The target is alkylmercury lyase from Actinomycetes.

Target sequence: MRIEILTIDGCPNGSAAERAVRHALSELGLETEPAVRVIRTPAEAAATAFAGSPTVLVDGVDAVPGSAPIQDLACRVYRTADGPSGHPSAEMLVPALRAALGS

Starting antibody Fv, with its heavy chain (HC) and light chain (LC) each numbered sequentially: VH: QVQLQQSGPRLVRPSQTLSLTCAISGDSVDSEGDSWSWIRQSPSRGLEWLGRTYYDSKWKNEYAVSVKSRITVNPDTSRNQFTLQLNSVTPEDTALYYCARTDDNKAGDVLGYWGQGTLVTVSS VL: QSALTQPASVSGSPGQSITISCTGTSSDVGISDTATWYQQHPDKAPKVLLYFVSYRASGVSSRFSGSKSGNTASLTISGLQAEDQADYHCSSFAYKEFLVFGGGTKLTVL

Backbone model:
């Protein structure tokens, strides 16, 4: 299982996304280390499933479905159970992490 | 309750350095997830974000392109404050200066807590 | 260089609805759902009204609403009241500029 957190400079929610990923991993008893990757160009964004900063990828796939990949370097908004946020909640990440375990 | 209290001189001469301090109560300057910004306001330019500092595994800074060559924003964990230094000022730097922190659990570009403002005049 | 454009002033009568626009580009307001609106009364710091285009900050009346179409974010105030007379500022994320503001709009309640 490979976890990447795609960020851009100027969207400050990368750390919060990393904390949400670590929380979800802890709830599942997993010890995987997430990798933070800074996207700096539209070409870099286009080479991934980047859908705005932060994007969490599990084995190269966006962990939070419903957003299309974008080439523009922009911030992303998530609809969480606790309201709108600039990062995913741990609860939003659990389904993708569980699916990756089953493979 | 998070509160931001500003201090610093009201008059600065051209070519000198403008220095302002923002003292924090109810939070810590190194609290992860929060960022600490300086914003200024003038009749001709409105609100203008200048830059920020924040702690994310290490200290990070981001500065507006318009002032990047002249600005420094520094945290001070021992005094629980952060400072603005703007070098080589001109009369065009005359403005009302605010410090601000990000709003709770929102994007870092949403500024939920503001200082009281300090009017700085740059004049001979 | 993503300056956001707002009308310099708007006016309305008590009870009416008014709309304030904030126009950017496809690379700030257009692609990023980070448009934020601040209310500023004289001699006071700005106060968050709306964030993420349309979400109201805690304690903000439902008379304030927000939307976005293309590169333009809009703040609508319904049931206009005298205390709504203030300056209104929009902001958005813009890559490399980090946070950009509009020029501000003075709302007069007649």
């Amino acid at each position: 299982m490979r976890i990447e957190i795609l960020t851009i400079d100027g969207c400050p929610n990368g750390s919060a996304a990393e904390r949400a990923v670590r929380h979800a991993l802890s709830e599942l008893g997993l010890e995987t280390e997430p990798a933070v990757r800074v996207i700096r160009t539209p070409a870099e964004a286009a080479a991934t499933a980047f859908a705005g900063s932060p994007t969490v990828l599990v084995d190269g796939v966006d962990a939070v479905p419903g957003s299309a990949p974008i080439q523009d370097l922009a911030c992303r908004v998530y609809r969480t159970a606790d309201g709108p946020s600039g990062h995913p909640s741990a609860e939003m990440l659990v389904p993708a992490l569980r699916a990756a375990l089953g493979s | 309750q998070v509160q931001l209290q500003q201090s610093g001189p009201r008059l600065v001469r051209p070519s000198q350095t403008l220095s302002l301090t923002c003292a924090i109560s109810g939070d810590s300057v190194d609290s992860e997830g929060d960022s600490w910004s300086w914003i200024r306001q003038s009749p001709s330019r409105g609100l203008e974000w200048l830059g920020r500092t924040y702690y994310d595994s290490k200290w990070k800074n981001e500065y507006a392109v318009s002032v990047k060559s002249r600005i420094t924003v520094n945290p001070d964990t021992s005094r629980n404050q952060f400072t603005l230094q703007l070098n080589s000022v001109t009369p065009e730097d005359t403005a009302l200066y605010y410090c601000a922190r990000t709003d709770d659990n929102k994007a870092g570009d949403v500024l939920g807590y503001w200082g009281q403002g300090t009017l700085v005049t740059v004049s001979s | 260089q993503s300056a956001l454009t707002q009308p310099a002033s708007v006016s309305g009568s008590p009870g009416q609805s008014i709309t304030i626009s904030c126009t950017g580009t496809s690379s700030d307001v257009g692609i990023s759902d980070t448009a934020t609106w601040y209310q500023q009364h004289p001699d006071k710091a700005p106060k968050v009204l709306l964030y993420f285009v349309s979400y109201r900050a805690s304690g903000v009346s439902s008379r304030f609403s927000g939307s976005k179409s293309g590169n333009t974010a809009s703040l609508t105030i319904s049931g206009l009241q005298a205390e709504d007379q203030a300056d209104y500022h929009c902001s958005s994320f813009a890559y490399k500029e980090f946070l950009v503001f509009g020029g501000g709009t003075k709302l007069t309640v007649l």

All structures and binding effects here are computed predictions, not experimental measurements.

The first mutant combines LC Asp33→Trp and LC Thr34→Tyr in CDR-L1, where the aspartate rests against target Val77 and the threonine grazes target Cys75. Relative to the start, the pair makes a better predicted binder and becomes the working design. The tyrosine lies against target Arg76 and Val77, while the tryptophan finds no lasting partner. The tyrosine's longer reach may explain the gain, though the edits are not separated here.

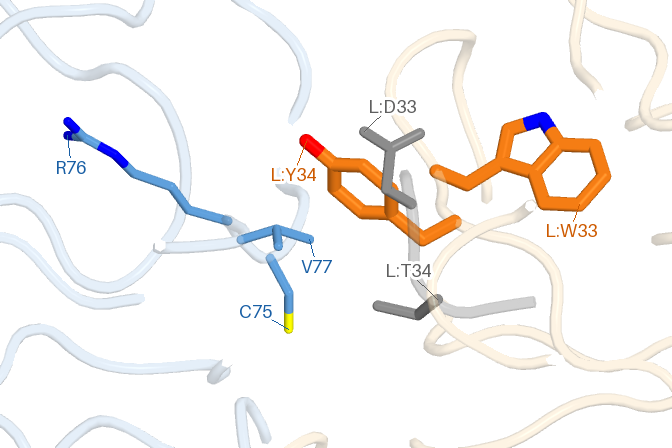
LC Thr34→Tyr and LC Asp33→Trp, with old side chains in gray, new ones in orange, and target Cys75, Arg76 and Val77 in blue. The close-ups each come from a single predicted structure, whose polar contacts are dashed; a bond that most other predictions lack is treated as absent in the text.

LC Tyr51→Trp enlarges a framework residue that touches target Pro84. In predicted binding, the advantage goes to the working design. Tryptophan still meets the proline, but neighboring LC Phe52 no longer does, so the bulkier ring may disturb the local fit.

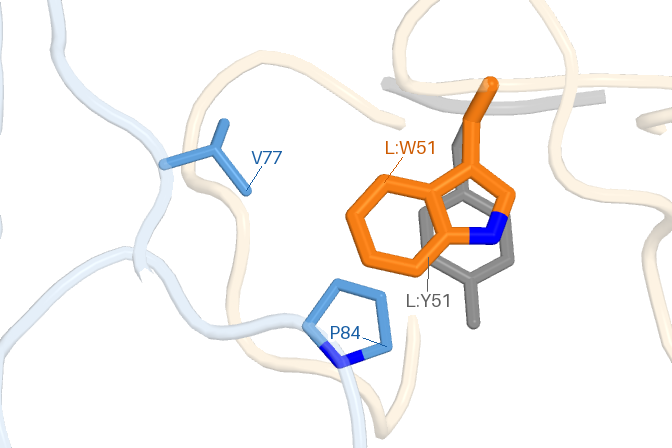
LC Tyr51→Trp beside target Val77 and Pro84.

Next come HC Lys106→Gln and LC Phe52→Leu. The CDR-H3 lysine touches target Ser85 and bonds backbone to backbone with Gly86, while the CDR-L2 phenylalanine covers target Val77, Pro84 and Ser85. The pair is expected to leave the antibody binding far less tightly. Both replacements keep the same partners, so the contacts offer little explanation.

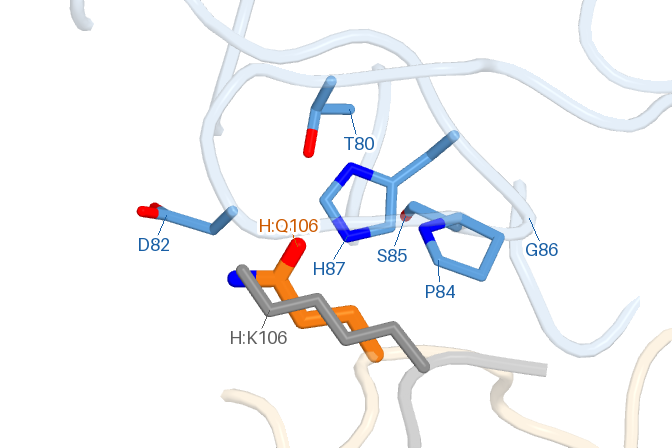
HC Lys106→Gln near target Pro84, Ser85, Gly86 and His87.

HC Ala107→Leu and LC Gly30→Glu replace small residues that just brush target Asn13 and Asp72, respectively. Against the target, this mutant is predicted to perform far worse than the working design. Neither new side chain gains a firm contact, and backbone hydrogen bonds from their neighbors to target Gly86 and Asp72 disappear. One or both loops may need a small residue to hold their shape.

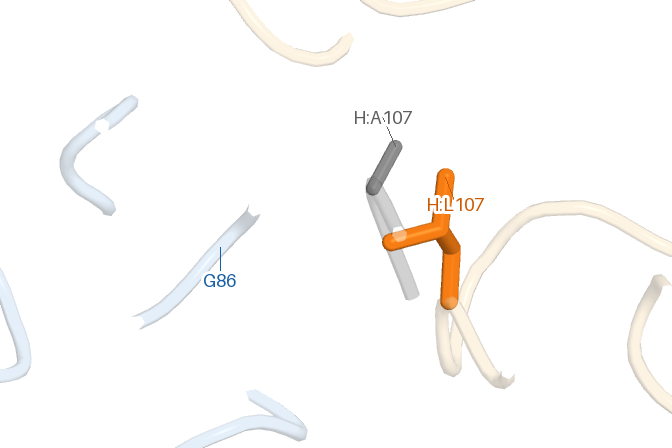
HC Ala107→Leu beside target Gly86.

LC Phe52→Ile and LC Phe98→Ser remove two rings, one over target Val77, Pro84 and Ser85, the other against target Gly10. Predicted binding worsens sharply. Isoleucine reaches only Ser85, the new serine has no stable contact, and HC Arg52 loses its hydrogen bond to Gly10. Reduced packing at either site could be responsible.

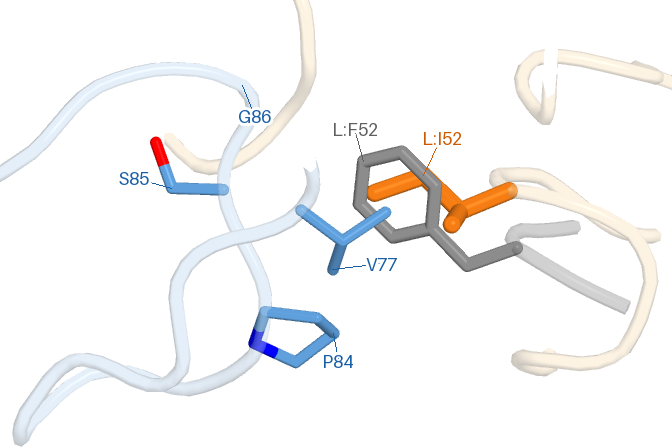
LC Phe52→Ile with target Val77, Pro84, Ser85 and Gly86.

HC Glu32→Ile replaces the salt-bridge partner of target Arg19, and LC Ser32→Ile replaces a residue hydrogen-bonded to target Asp72. Compared with the working design, the result is a much poorer predicted binder. The HC isoleucine merely leans on Arg19, and the LC one disengages. HC Arg52 also lets go of target Gly10, suggesting that the disruption spreads beyond the edited sites.

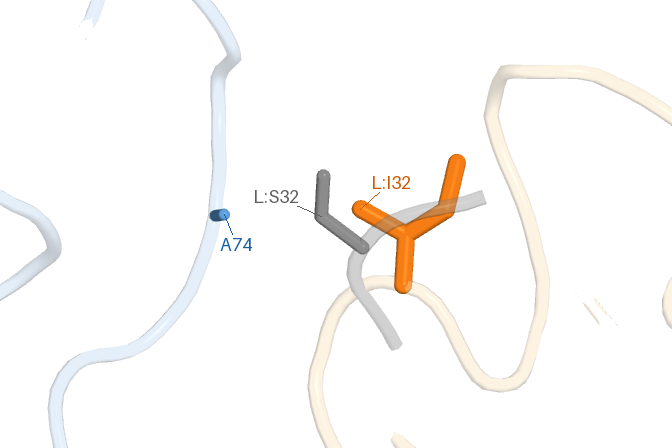
LC Ser32→Ile near target Ala74, with the old binder overlaid on the new pose.

HC Glu32→Gln revisits that salt bridge, together with HC Gly108→Trp, where the glycine skims target Pro12 and Asn13. Against the working design, the prediction is roughly a tie, and neither edit is kept. Glutamine hardly reaches target Arg19, while tryptophan settles against Pro12. New packing may offset the lost charge pair, or both may matter little.

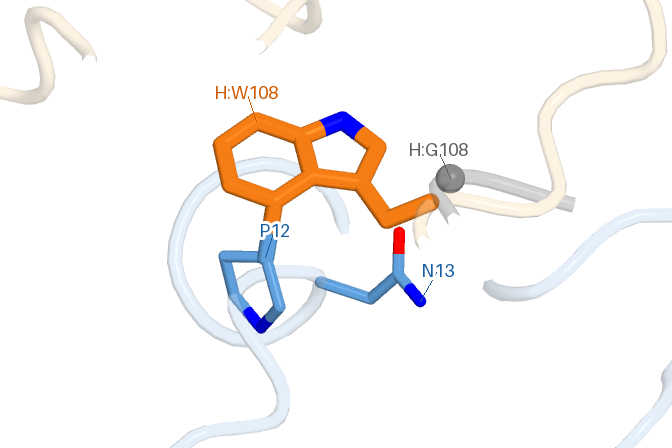
HC Gly108→Trp beside target Pro12 and Asn13.

In CDR-H2, HC Arg52→Ser accompanies HC Asp56→Ser. The arginine hydrogen-bonds to the backbone of target Gly10, and the aspartate bonds to target Ser15 and forms a salt bridge with Arg19. The antibody is expected to bind much less tightly. HC Ser52 makes no lasting contact, while HC Ser56 touches Ser15 and bonds to target Glu18. The pose shifts, bringing HC Glu62 near target Asp9, so repulsion probably compounds the lost bonds.

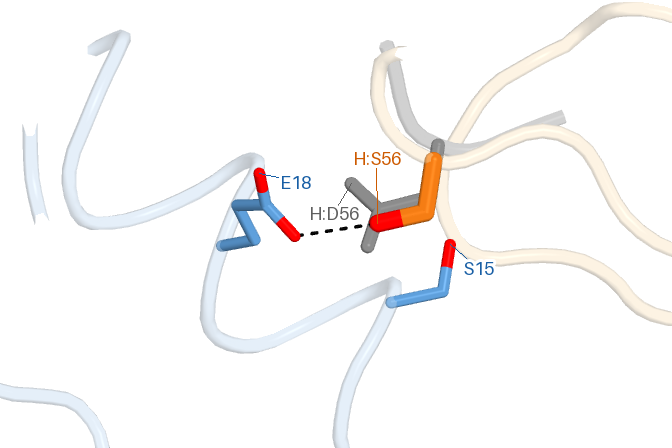
HC Asp56→Ser with target Ser15 and Glu18, the old binder overlaid on the new pose.

HC Asp109→Thr alters a residue that grazes target Pro12, and LC Tyr34→Thr removes the ring lying on target Arg76 and Val77. This mutant is modelled as performing worse than the working design. The HC threonine has no steady partner, and the LC threonine only brushes Val77. That fits a need for reach at LC 34, although the HC edit may contribute.

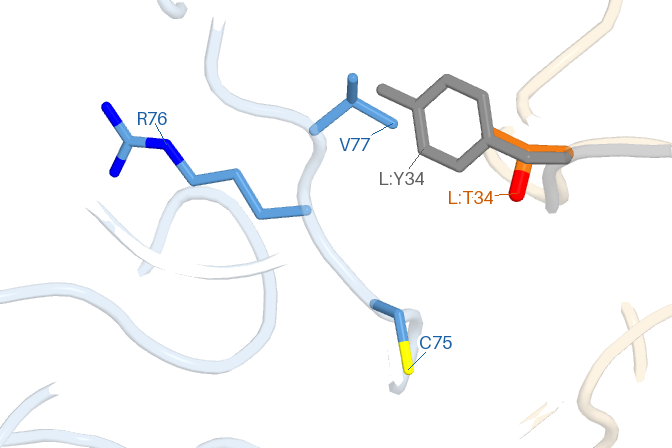
LC Tyr34→Thr beside target Cys75, Arg76 and Val77.

HC Arg52→Gln changes only the residue bonded to the backbone of target Gly10. Computed binding falls steeply. The hydrogen bond vanishes and the other contacts stay put. Glutamine can donate hydrogen bonds too, so the position seems to need arginine's length or charge.

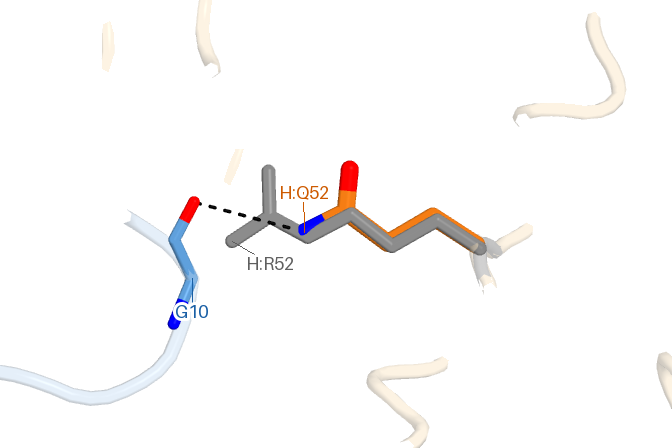
HC Arg52→Gln near target Gly10, with the old binder overlaid on the new pose.

LC Tyr55→Leu and LC Tyr95→Val replace two tyrosines. The first bonds to target Arg79 and touches Pro84, and the second sits against target Ile8, Asp9 and Leu73. Relative to the working design, they make a far poorer predicted binder. The antibody cannot be placed reliably on the target, so there are no new contacts to interpret.

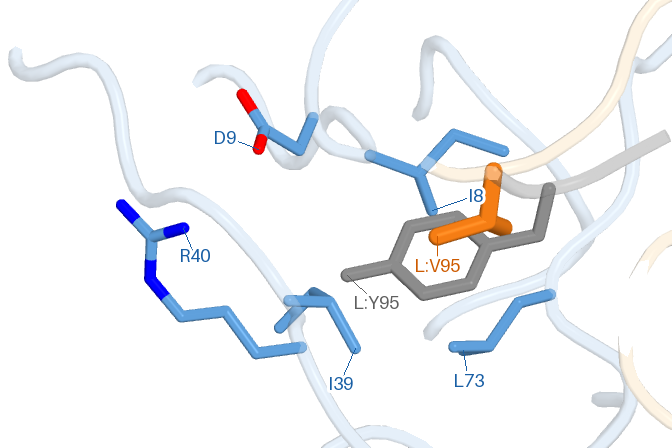
LC Tyr95→Val with target Ile8, Asp9, Arg40 and Leu73.

LC Ser32→Met and LC Phe98→Asn change the serine bonded to target Asp72 and the ring against target Gly10. The predicted advantage lies heavily with the working design. Asparagine still touches Gly10, but methionine finds no partner, and the bonds from HC Arg52 and HC Lys106 to the target backbone are lost. These distant losses may matter more than the local ones.

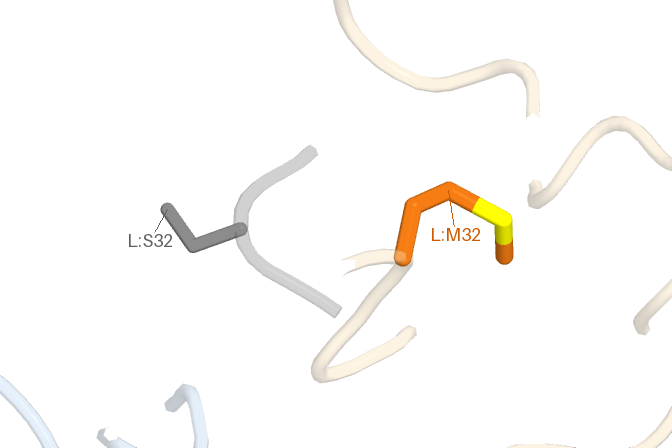
LC Ser32→Met, with the old binder overlaid on the new pose and no target residue close enough to draw.

LC Phe52→Val, on its own, shrinks the side chain spanning target Val77, Pro84 and Ser85. It is expected to leave the antibody binding less tightly. Valine keeps only Val77, and HC Lys106 loses its backbone bond to target Gly86. A short, branched side chain apparently cannot cover this stretch of loop.

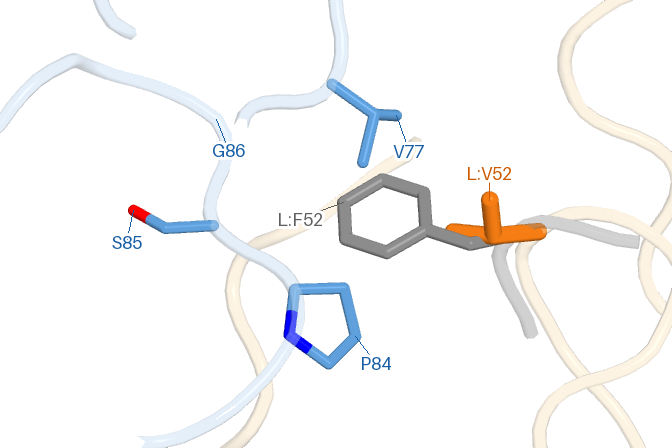
LC Phe52→Val facing target Val77, Pro84, Ser85 and Gly86.

LC Phe52→Leu puts a longer aliphatic side chain against the same patch. In the prediction, it performs far worse than the working design. Leucine holds target Val77 and Pro84 and gives up Ser85. The contacts do not explain why this costs more than valine, but both results suggest that a flat aromatic face suits the site.

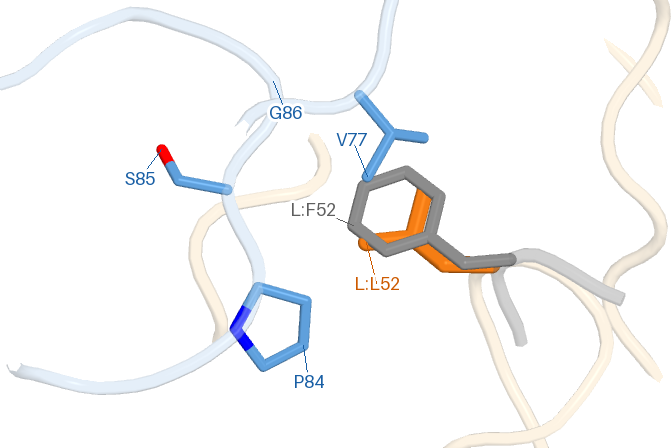
LC Phe52→Leu facing target Val77, Pro84, Ser85 and Gly86.

HC Tyr54→Ser trims a CDR-H2 residue with no stable hold on the target. Predicted binding improves, and this mutant becomes the working design. Serine has no lasting partner either, so contacts do not account for the gain. Less bulk may help the loop carrying HC Arg52 and HC Asp56 to settle.

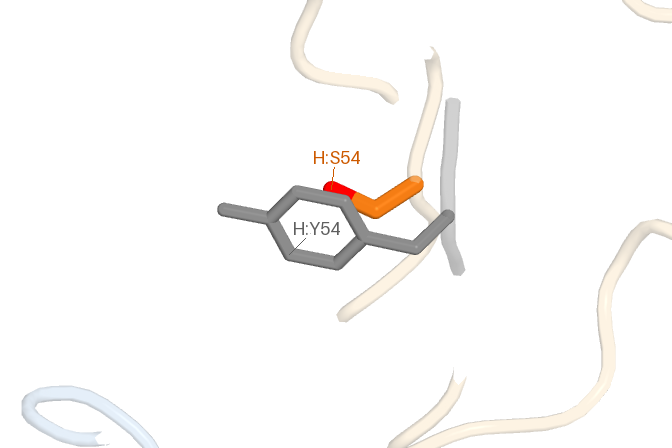
HC Tyr54→Ser, with no target residue close enough to draw.

HC Val110→Thr and LC Trp33→Asp change two residues that lack steady target contacts, the latter returning to its starting identity. Together they make a better predicted binder than the working design, and both are carried forward. The threonine stays uninvolved and the aspartate brushes target Val77. Nearby, LC Ile31 and LC Ser32 trade hydrogen bonds to target Asp72 for packing against Asp72, Ala74 and Cys75. CDR-L1 may be seated better, but neither edit can take sole credit.

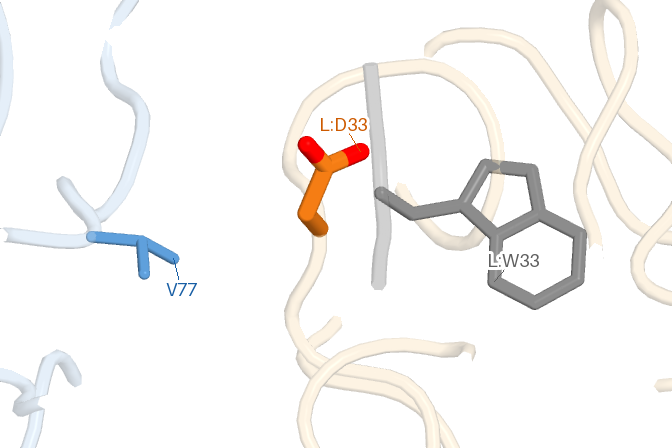
LC Trp33→Asp near target Val77, with the old binder overlaid on the new pose.

LC Tyr55→Met and LC Phe98→Thr replace the tyrosine on target Arg79 and Pro84 and the phenylalanine on target Asp9 and Gly10. Predicted binding comes out about even, and the working design stands. Methionine keeps Pro84 and threonine keeps Gly10. The hydrogen bond to Arg79 is gone, which suggests it is dispensable here.

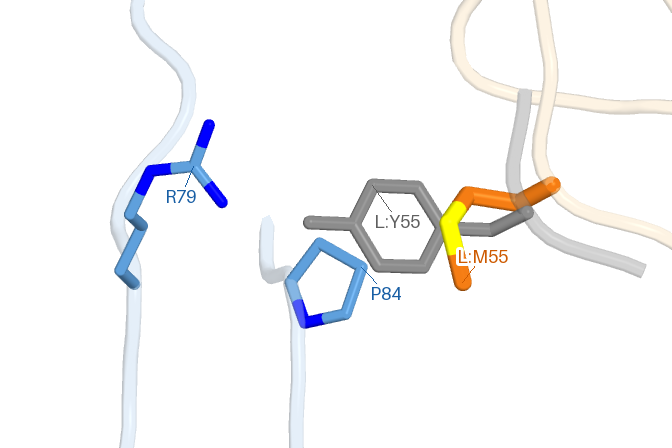
LC Tyr55→Met beside target Arg79 and Pro84.

LC Tyr34→Thr is paired with LC Phe52→Tyr. By now LC Tyr34 touches target Pro12, Cys75, Arg76 and Val77 and hydrogen-bonds to Asn13 and the Arg76 backbone, while the phenylalanine still covers target Val77, Pro84 and Ser85. The pair is expected to loosen binding. The new tyrosine keeps the phenylalanine's partners and adds a bond to the backbone of target Gly86, but the threonine only grazes Cys75. The loss at LC 34 is the likelier cause, though it is not isolated.

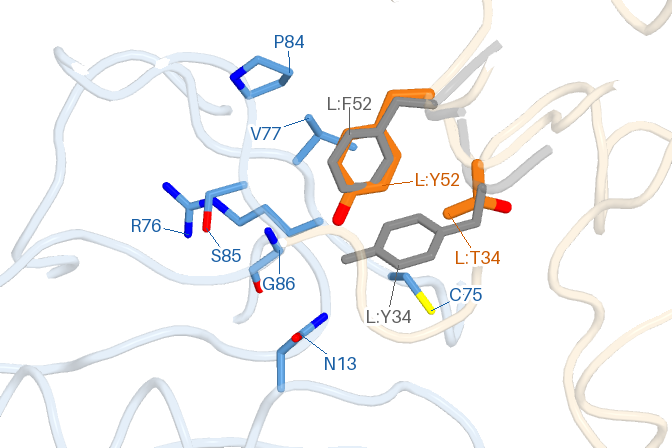
LC Phe52→Tyr and LC Tyr34→Thr among target Asn13, Cys75 to Val77, and Pro84 to Gly86.

The best design overall carries HC Tyr54→Ser, HC Val110→Thr and LC Thr34→Tyr. It is predicted to bind far better than the start, with a confidently modelled interface.

Its sequence: VH: QVQLQQSGPRLVRPSQTLSLTCAISGDSVDSEGDSWSWIRQSPSRGLEWLGRTSYDSKWKNEYAVSVKSRITVNPDTSRNQFTLQLNSVTPEDTALYYCARTDDNKAGDTLGYWGQGTLVTVSS VL: QSALTQPASVSGSPGQSITISCTGTSSDVGISDYATWYQQHPDKAPKVLLYFVSYRASGVSSRFSGSKSGNTASLTISGLQAEDQADYHCSSFAYKEFLVFGGGTKLTVL

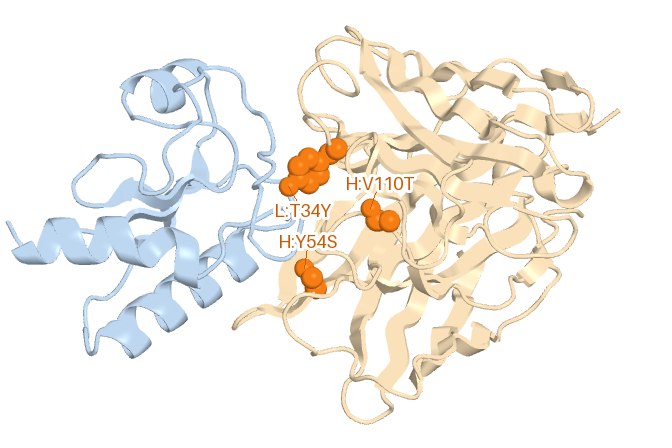
The whole final complex, with the target in pale blue, the binder in pale orange, and side chains that differ from the start as orange spheres.

The predictions favor a binder that lays aromatic rings across this target's loops and hydrogen-bonds to their exposed backbone. Single edits give the clearest support to arginine at HC 52, reaching target Gly10, and phenylalanine at LC 52, covering target Val77, Pro84 and Ser85. Paired edits consistently point to tyrosine at LC 34, which offers both a ring and a hydroxyl. LC Phe93 and LC Tyr95 add packing, and HC Asp56 pairs with Arg19 on a target helix, though none is tested alone.

At the margins, the predictions favor serine at HC 54 and, as a pair, threonine at HC 110 with aspartate at LC 33. They disfavor shortening HC Arg52, aliphatic residues at LC 52 and tryptophan at LC 51. Mutants that enlarge HC Ala107, LC Gly30 or LC Ser32 also fare badly, always with a second edit present, so small side chains look safer there.